# Shaping an antibody against the cytochrome c oxidase copper chaperone

The target is the cytochrome c oxidase copper chaperone from Basidiomycota, possibly a single domain of it. The site is a mostly helical surface, bordered by loops from both ends of the chain.

Target sequence: MALTPAEASDPKKNPLNPEGLKPCCVCPETKKLRDECFLFNGSNADSSNGSTDACKDVLEAHKACMRSFGFPV

Starting antibody Fv: VH: QVQLQQSGAELVRPGASVTLSCKASGYNFTYLLMHWVKQTPVHGLEWIGTIFPFIDNTAYNQKFKGKAILTAGKSSSTAYMELRSLTSEDSAVYYCTGEYDDINYWGQGTLVTVSA VL: DVVMTQTPLSLPVSLGDQASISCRSSQSLDLPDVPVRLHWYLQKPGQSPNLLIYKVSNRFSGVPDRFSGSGSGTDFTLKISRVEAEDLGVYFCSQLTLLPVTFGGGTKLEIK

Structure prediction before any mutation:
């Protein structure tokens, strides 16, 4: 499945996302973890250096969730 | 730093089922995107499917739907793969592999031999 | 599915030679703002695949600088500048950007 984000949101093109959820909405549990971490830690939420980045693990979890629904992130 | 330890070799009869396990350490298991991969000389490496344990979301390669079932034990930090209705074509080395930081960490592999 | 085609299937070399292995995808792996998760592995008998290069060109920790990766779109290359005995084995490419995850058929690097 060589899908753009728009195509990954289309359930006819992406059988791993049968409800047709958009990136904003497909992984609410991990998105909440990511957003809460960003709120507490400000601009250091992106990968900066090493495993000691305060939000690296929840960002990775959200990417993992998105990938399990076929989103190319 | 992610480490994956797979269960030992299996010798099984045609028609039976087997469950393989993959225990993760060195990272929060529920955050790992866990893949299973089959390796044979004839077909090389083939992706079977994936599980994201935090929400128990699974995705399967269509080729392996109905053959493989992926589950996870969150409290034991262990991913499982059941292979059903075994035939000689299911004889292979099976790997689990987990994604972290765009790096894939691999278990050591489990040999499954299906023999009458 | 994205088909990954490796060439050559067998690559006989003398120690110290440069080696070059090609991996081609059946469709472009380039997407806006998405890293190309094209990885290279070396597998020796009885072992799992050992990561060499991730995301096209990044050497994994501990991998010697004689290994380099390059490419984009559908064409990807692994180069070994001076082959050593420890480099012998089977090399695989893989792409993980798009499900299903797919792998190249392998290239056996062996002594002439």
């Amino acid at each position: 499945m060589a899908l753009t984000p728009a195509e990954a949101s289309d359930p006819k093109k992406n059988p791993l996302n049968p409800e047709g959820l958009k990136p904003c909405c497909v992984c609410p549990e991990t998105k909440k973890l990511r957003d809460e971490c960003f709120l507490f830690n400000g601009s250091n939420a992106d990968s900066s250096n090493g495993s000691t980045d305060a939000c690296k693990d929840v960002l990775e979890a959200h990417k993992a969730c998105m990938r399990s629904f076929g989103f190319p992130v | 730093q992610v480490q994956l330890q797979q269960s030992g070799a299996e010798l099984v009869r045609p028609g039976a089922s087997v469950t393989l396990s993959c225990k993760a350490s060195g990272y929060n298991f529920t955050y790992l995107l866990m893949h299973w991969v089959k390796q044979t000389p004839v077909h090389g490496l083939e992706w079977i499917g994936t599980i994201f344990p935090f929400i128990d979301n699974t995705a399967y390669n269509q080729k392996f739907k109905g053959k493989a079932i992926l589950t996870a034990g969150k409290s034991s930090s262990t991913a499982y793969m059941e292979l059903r209705s075994l035939t000689s074509e299911d004889s292979a080395v099976y790997y689990c592999t987990g994604e972290y930081d765009d790096i894939n960490y691999w278990g050591q592999g489990t040999l499954v031999t299906v023999s009458a | 599915d994205v088909v990954m085609t490796q060439t050559p299937l067998s690559l006989p070399v003398s120690l110290g030679d440069q080696a070059s292995i090609s991996c081609r995808s059946s469709q472009s792996l380039d997407l806006p703002d998405v890293p190309v998760r094209l990885h290279w592995y070396l597998q020796k008998p009885g072992q799992s695949p050992n990561l060499l290069i991730y995301k096209v060109s990044n050497r994994f920790s501990g991998v010697p600088d004689r290994f380099s990766g390059s490419g984009s779109g559908t064409d990807f290359t692994l180069k070994i500048s001076r082959v050593e005995a420890e480099d012998l084995g089977v090399y695989f490419c893989s792409q993980l950007t798009l499900l299903p995850v797919t792998f190249g058929g392998g290239t056996k690097l062996e002594i002439k």

Numbering runs sequentially along each chain, without an antibody numbering scheme. All structures and binding effects here are computed predictions, not measurements. Each mutant is made from, and compared with, the best design so far, called the template.

## Heavy N to I at position 57

Q: Heavy N57, in CDR-H2, hydrogen-bonds to target S68, including its backbone, and touches target F69. What does isoleucine do here?

A: The replacement is predicted to impair binding severely. No reliable pose emerges, possibly because isoleucine's side chain cannot form hydrogen bonds.

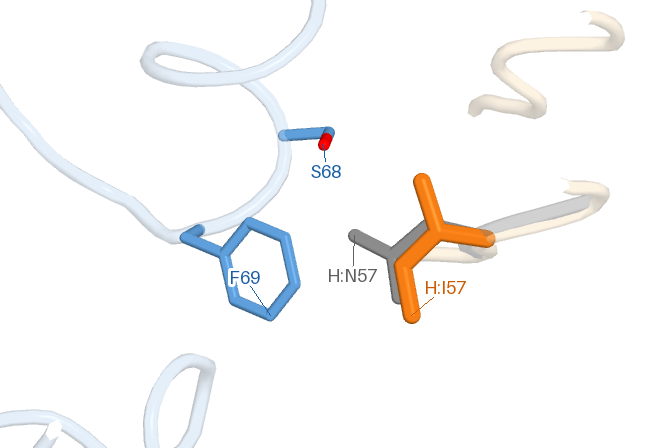
Heavy N to I at position 57, with the old side chain gray, the new one orange, and target S68 and F69 blue. Each close-up shows one of several predicted models, with close polar atoms joined by dashes; the discussion ignores those that don't recur across predictions.

## Heavy F to N at position 52

Q: Heavy F52, in CDR-H2, lies against target T30, A61, A64 and C65. How does asparagine fare?

A: This mutant is expected to be a much weaker binder, and its placement is uncertain. A small polar group probably suits this largely nonpolar patch poorly.

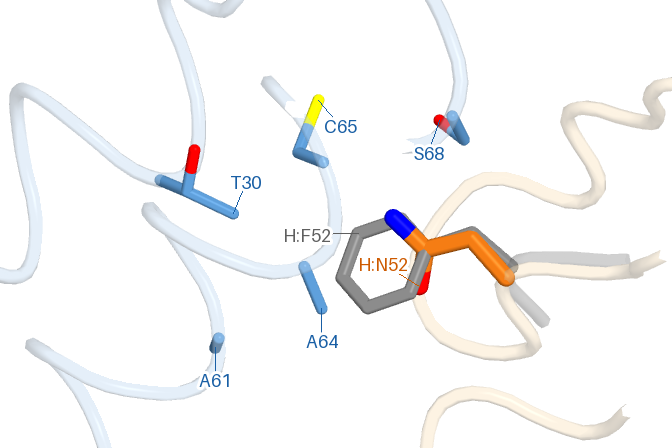
Heavy F to N at position 52, with target T30, A61, A64 and C65.

## Heavy I to M at position 55

Q: Heavy I55, in CDR-H2, touches target E29, C65 and F69. What happens with methionine?

A: The modelled interface deteriorates. Methionine keeps only target E29, and heavy Y31 loses target V58. Isoleucine's branched shape may fit better than a flexible chain.

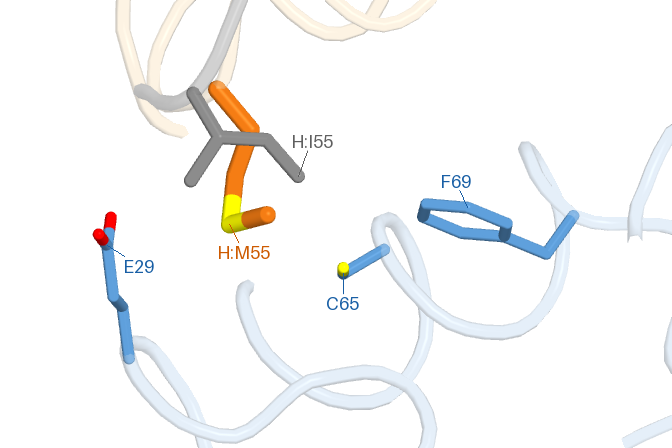
Heavy I to M at position 55, beside target E29, C65 and F69.

## Heavy F to L at position 52

Q: What if leucine replaces the heavy F52 ring that covers target T30, A61, A64 and C65?

A: The replacement is predicted to be harmful. Leucine reaches only target A64 and C65, and heavy Y31 and I55 also lose contacts. Nonpolar character alone seems insufficient.

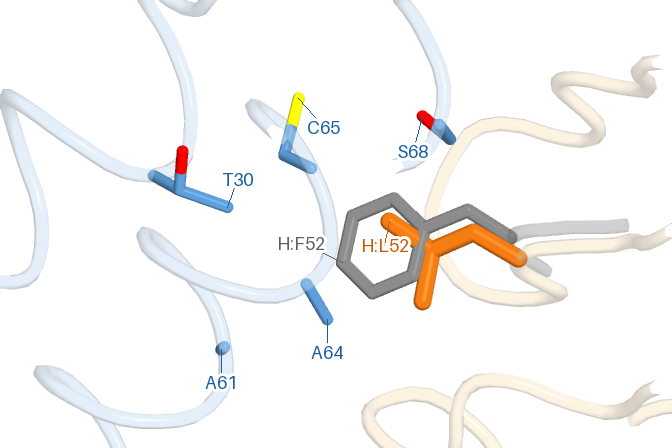
Heavy F to L at position 52, with target T30, A61, A64 and C65.

## Light L to S at position 31

Q: Light L31, in CDR-L1, rests on target P72. What follows when it becomes serine?

A: The modelled interface improves, and this mutant becomes the template. Serine only grazes target L3, but light L98 now packs against that residue. The smaller side chain may let the target's N-terminal loop settle closer.

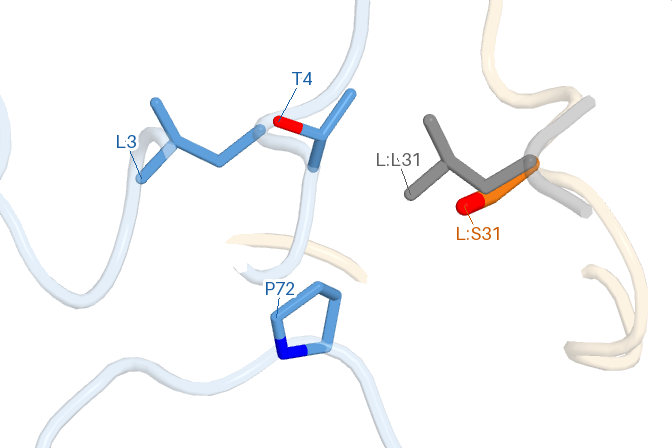
Light L to S at position 31, near target L3, T4 and P72.

## Heavy F to V at position 52

Q: How does valine compare with heavy F52 on the patch formed by target T30, A61, A64 and C65?

A: It is predicted to impair binding greatly. Valine misses target T30 and A61, while heavy Y31, L33 and F54 lose contacts. Despite gains at heavy Y27 and Y100, valine appears too short to fill the space.

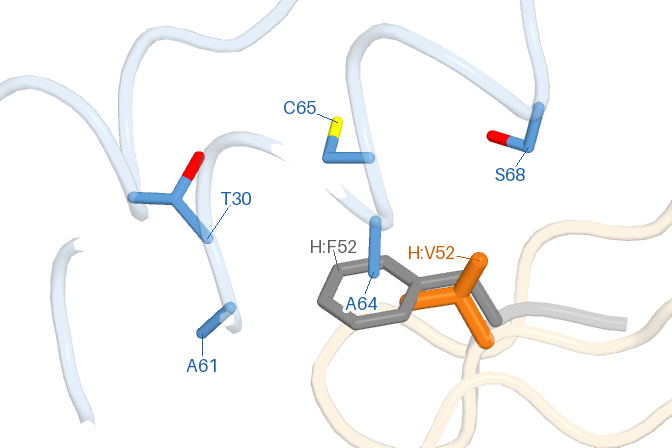
Heavy F to V at position 52, with target T30, A61, A64 and C65.

## Heavy F to L at position 54

Q: Heavy F54, in CDR-H2, leans on target E29, T30 and L33. What does leucine change?

A: The replacement is predicted to be harmless but brings no gain, so the template stays. Leucine merely brushes target T30 and L33, suggesting that this ring's packing contributes little.

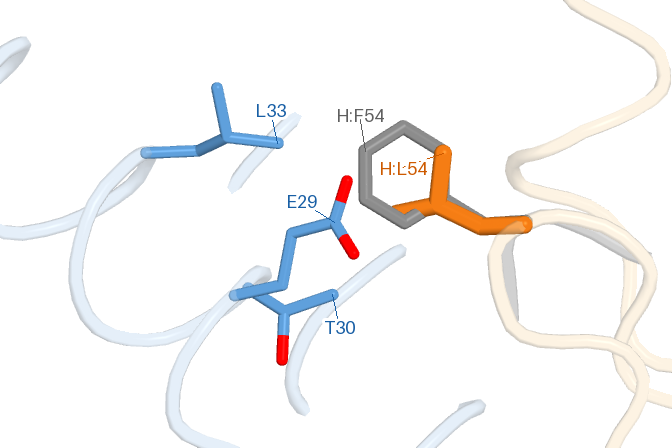
Heavy F to L at position 54, beside target E29, T30 and L33.

## Heavy Y to L at position 31

Q: Heavy Y31, in CDR-H1, spans target L33, D57, V58 and A61. How does leucine do here?

A: The modelled interface deteriorates sharply. Leucine retains only target A61, and new polar contacts elsewhere do not compensate. The broad ring is probably needed to bridge these helical residues.

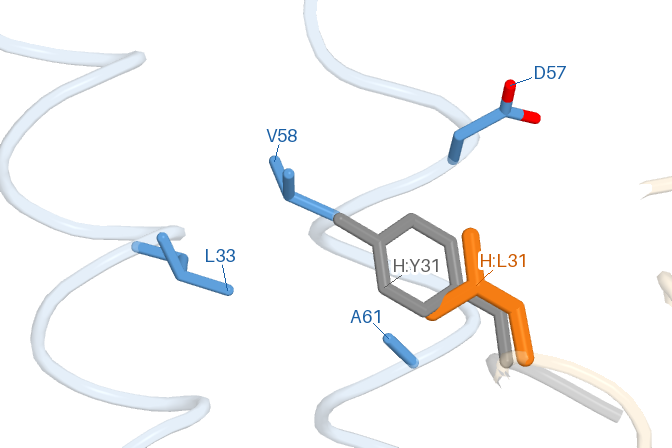
Heavy Y to L at position 31, with target L33, D57, V58 and A61.

## Light D to G at position 30 and R to E at position 37

Q: In CDR-L1, light D30 grazes target A2, and light R37 lies against the similarly charged target R67. What do glycine and glutamate, respectively, bring?

A: The mutant is expected to be a weaker binder. Light E37 forms salt bridges with target K63 and R67, yet light G30 has no stable contact and light V34 loses target V73. Glycine may loosen the loop, but the two effects cannot be separated.

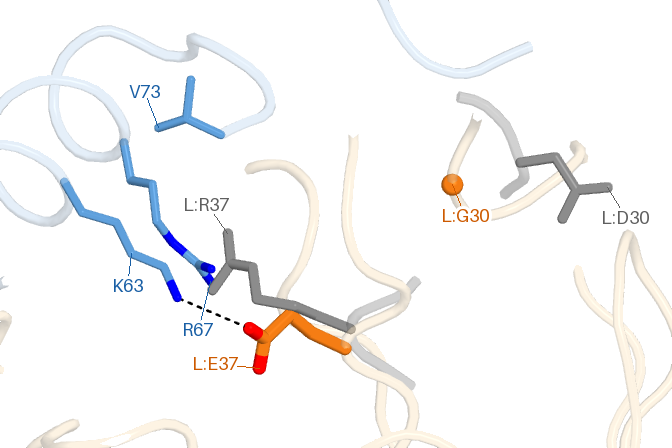
Light R to E at position 37 and D to G at position 30, with target K63, R67 and V73.

## Heavy E to Q at position 99

Q: Heavy E99, in CDR-H3, forms a salt bridge with target R67. What happens with glutamine?

A: The replacement is predicted to be very harmful, leaving no dependable pose. Glutamine is similar in size but neutral, so the charge is probably what matters.

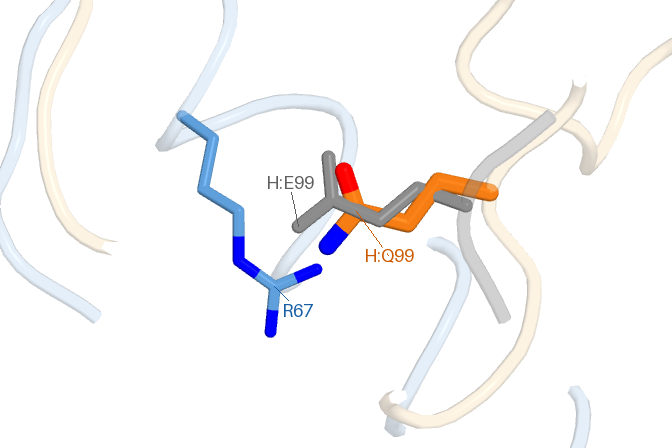
Heavy E to Q at position 99, beside target R67.

## Heavy L to F at position 33

Q: Heavy L33, in CDR-H1, sits against target A64, R67 and S68. How does phenylalanine fare?

A: A far weaker binder is expected. The mutant cannot be placed with confidence, perhaps because the ring is too bulky for the space against the helix.

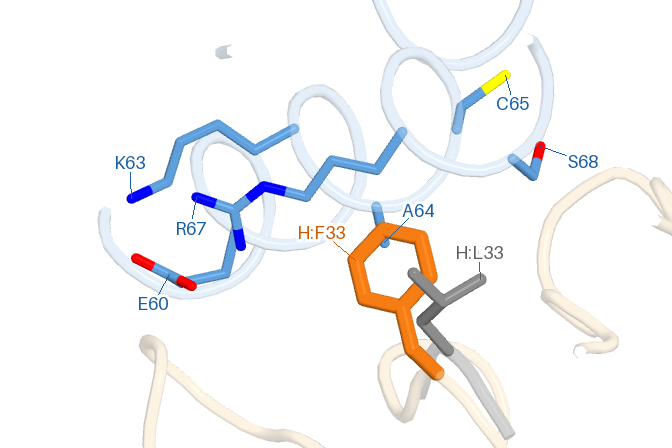
Heavy L to F at position 33, overlaid on the template's pose, with target A64, R67 and S68.

## Heavy D to S at position 101 and light D to E at position 30

Q: Heavy D101, in CDR-H3, pairs with target K56 and bonds through its backbone to target E60, whose negative charge lies close by. Light D30 skims target A2. What if they become serine and glutamate, respectively?

A: The pair is predicted to improve binding and enters the template. Heavy S101 gives up the salt bridge but keeps the backbone bond and packs against target E60; light E30 has no lasting contact. Heavy Y27 gains a hydrogen bond to target D57, and light P35 takes over from light V34 at target V73. Relieved repulsion is a plausible cause, though neither replacement is tested alone.

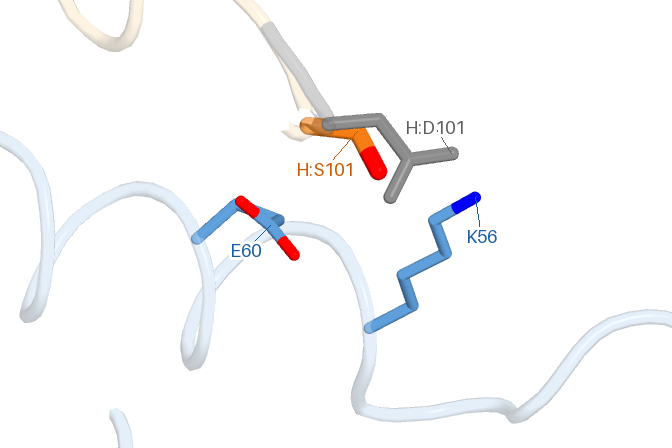
Heavy D to S at position 101, with target K56 and E60.

## Heavy N to H at position 57

Q: Heavy N57 hydrogen-bonds to target S68 and touches target F69. What does histidine do?

A: The modelled interface fares about the same, and the template keeps asparagine. Histidine touches both residues and preserves the bond to the target S68 backbone, which may be why it is tolerated where isoleucine is not.

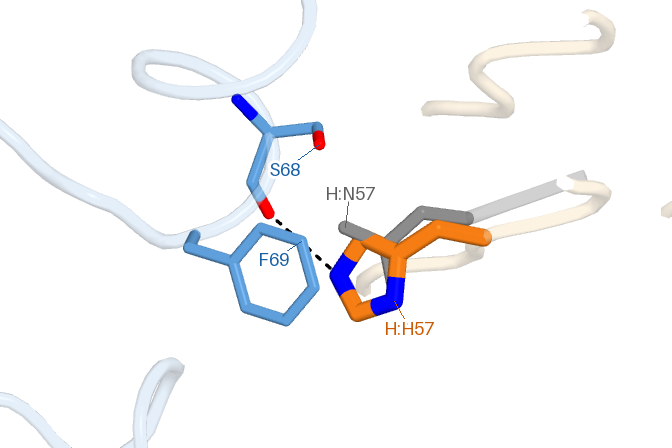
Heavy N to H at position 57, beside target S68 and F69.

## Heavy S to G at position 101

Q: Heavy S101 meets target E60 through packing and a backbone hydrogen bond. What happens with glycine?

A: This mutant is expected to be a stronger binder and becomes the template. Its backbone now bonds to target R67 instead. Glycine's flexibility probably lets the loop adopt this arrangement.

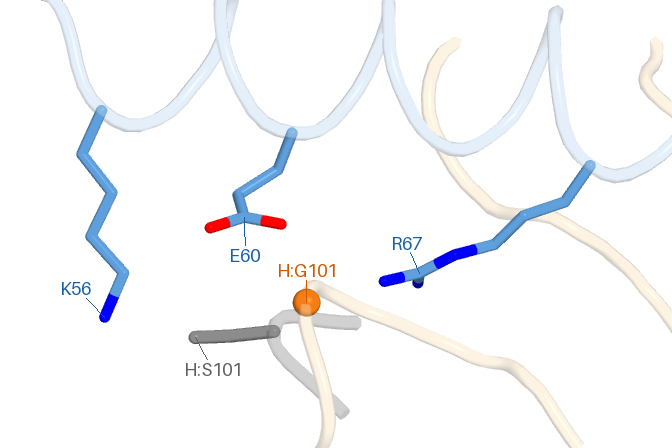
Heavy S to G at position 101, with target K56, E60 and R67.

## Heavy Y to D at position 100

Q: Heavy Y100, in CDR-H3, lies along target K56 and E60 and hydrogen-bonds to target D57. How does aspartate compare?

A: It is predicted to impair binding severely. Aspartate hardly reaches target E60, and light P35 loses target V73. The likely costs are the missing ring and a negative charge near acidic target residues.

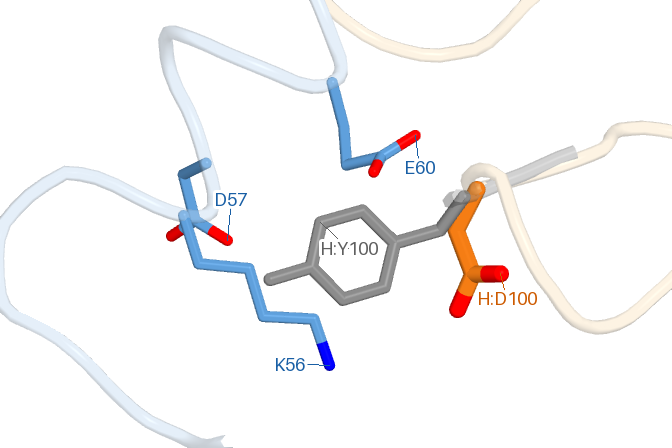
Heavy Y to D at position 100, with target K56, D57 and E60.

## Heavy Y to L at position 31 and T to Y at position 58

Q: Heavy Y31 covers target L33, D57, V58 and A61, while heavy T58, in CDR-H2, brushes target S68. What do leucine and tyrosine, respectively, do?

A: The modelled interface deteriorates greatly. Heavy L31 scarcely meets target A61, heavy Y58 finds no steady partner, and heavy F52 loses target T30. Leucine alone is predicted to be very harmful in an earlier template, so it may explain much of this.

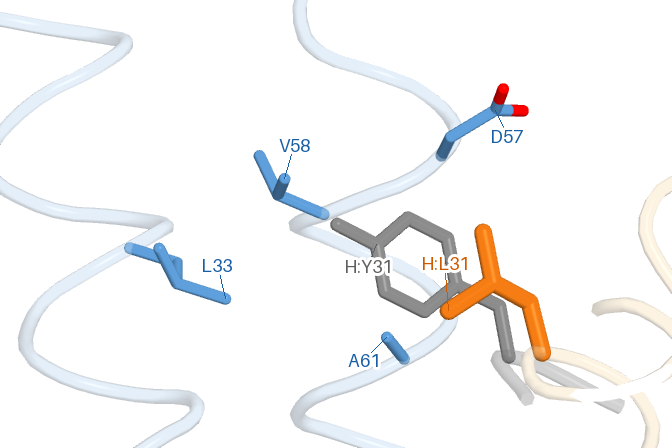
Heavy Y to L at position 31, with target L33, D57, V58 and A61.

## Light E to D at position 30 and R to Y at position 37

Q: Light E30 has no stable target contact, and light R37 adjoins target R67. What follows when they become aspartate and tyrosine?

A: Together they are predicted to be harmful. Light Y37 bonds to target K63 and touches target V73, while light D30 grazes target M1 and A2. Amid other shifts, heavy G101 switches from target R67 to E60, and heavy Y27 loses its bond to target D57. These changes may outweigh the gains, but the contacts give no clear explanation.

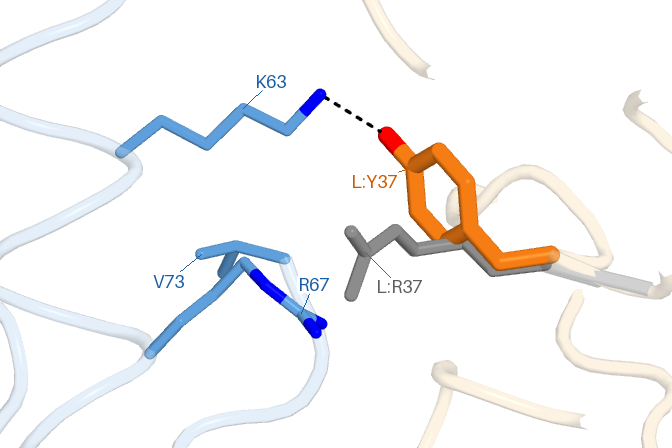
Light R to Y at position 37, with target K63, R67 and V73.

## Heavy F to L at position 52, on the updated template

Q: Heavy F52 still contacts target T30, A61, A64 and C65. How does leucine fare in this setting?

A: Here a much weaker binder is expected. Leucine again holds only target A64 and C65, heavy Y31 loses target D57 and V58, and heavy L33 loses target R67. The ring seems to support its neighbours' packing too.

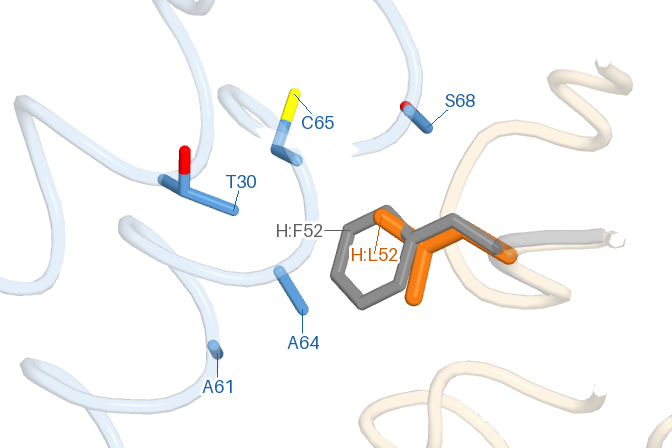
Heavy F to L at position 52, with target T30, A61, A64 and C65.

## The resulting design

The best design carries light L to S at position 31, light D to E at position 30, and heavy D to G at position 101, reached through serine. It is expected to be a much stronger binder than the start, although confidence in its modelled interface is moderate.

Final sequence: VH: QVQLQQSGAELVRPGASVTLSCKASGYNFTYLLMHWVKQTPVHGLEWIGTIFPFIDNTAYNQKFKGKAILTAGKSSSTAYMELRSLTSEDSAVYYCTGEYGDINYWGQGTLVTVSA VL: DVVMTQTPLSLPVSLGDQASISCRSSQSLESPDVPVRLHWYLQKPGQSPNLLIYKVSNRFSGVPDRFSGSGSGTDFTLKISRVEAEDLGVYFCSQLTLLPVTFGGGTKLEIK

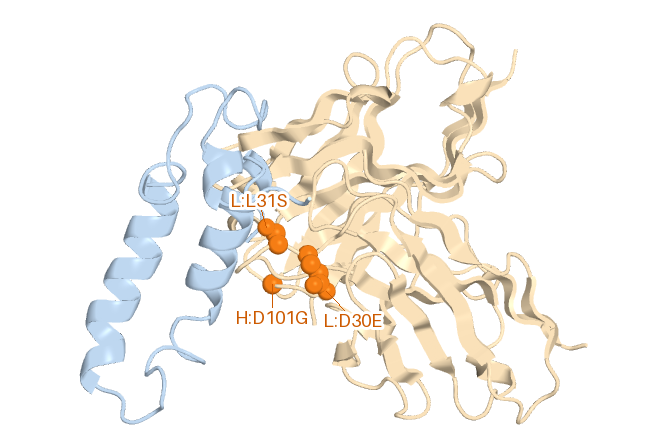
The whole final complex, with the target pale blue, the binder pale orange, and side chains that differ from the start as orange spheres.

## What this target wants

The predictions favor aromatic rings at heavy 31, 52 and 100, spread across the target's helices, and a negative charge at heavy 99 facing target R67. They also favor a hydrogen-bonding side chain at heavy 57, leucine over phenylalanine at heavy 33, and isoleucine over methionine at heavy 55. Heavy 54 tolerates leucine.

Small residues are preferred at two loop positions: glycine at heavy 101 and serine at light 31. The predictions argue against shrinking the key rings, neutralizing heavy E99, or placing aspartate at heavy 100, and possibly 101, near target E60. New salt bridges or hydrogen bonds do not ensure better predicted binding when contacts elsewhere are lost.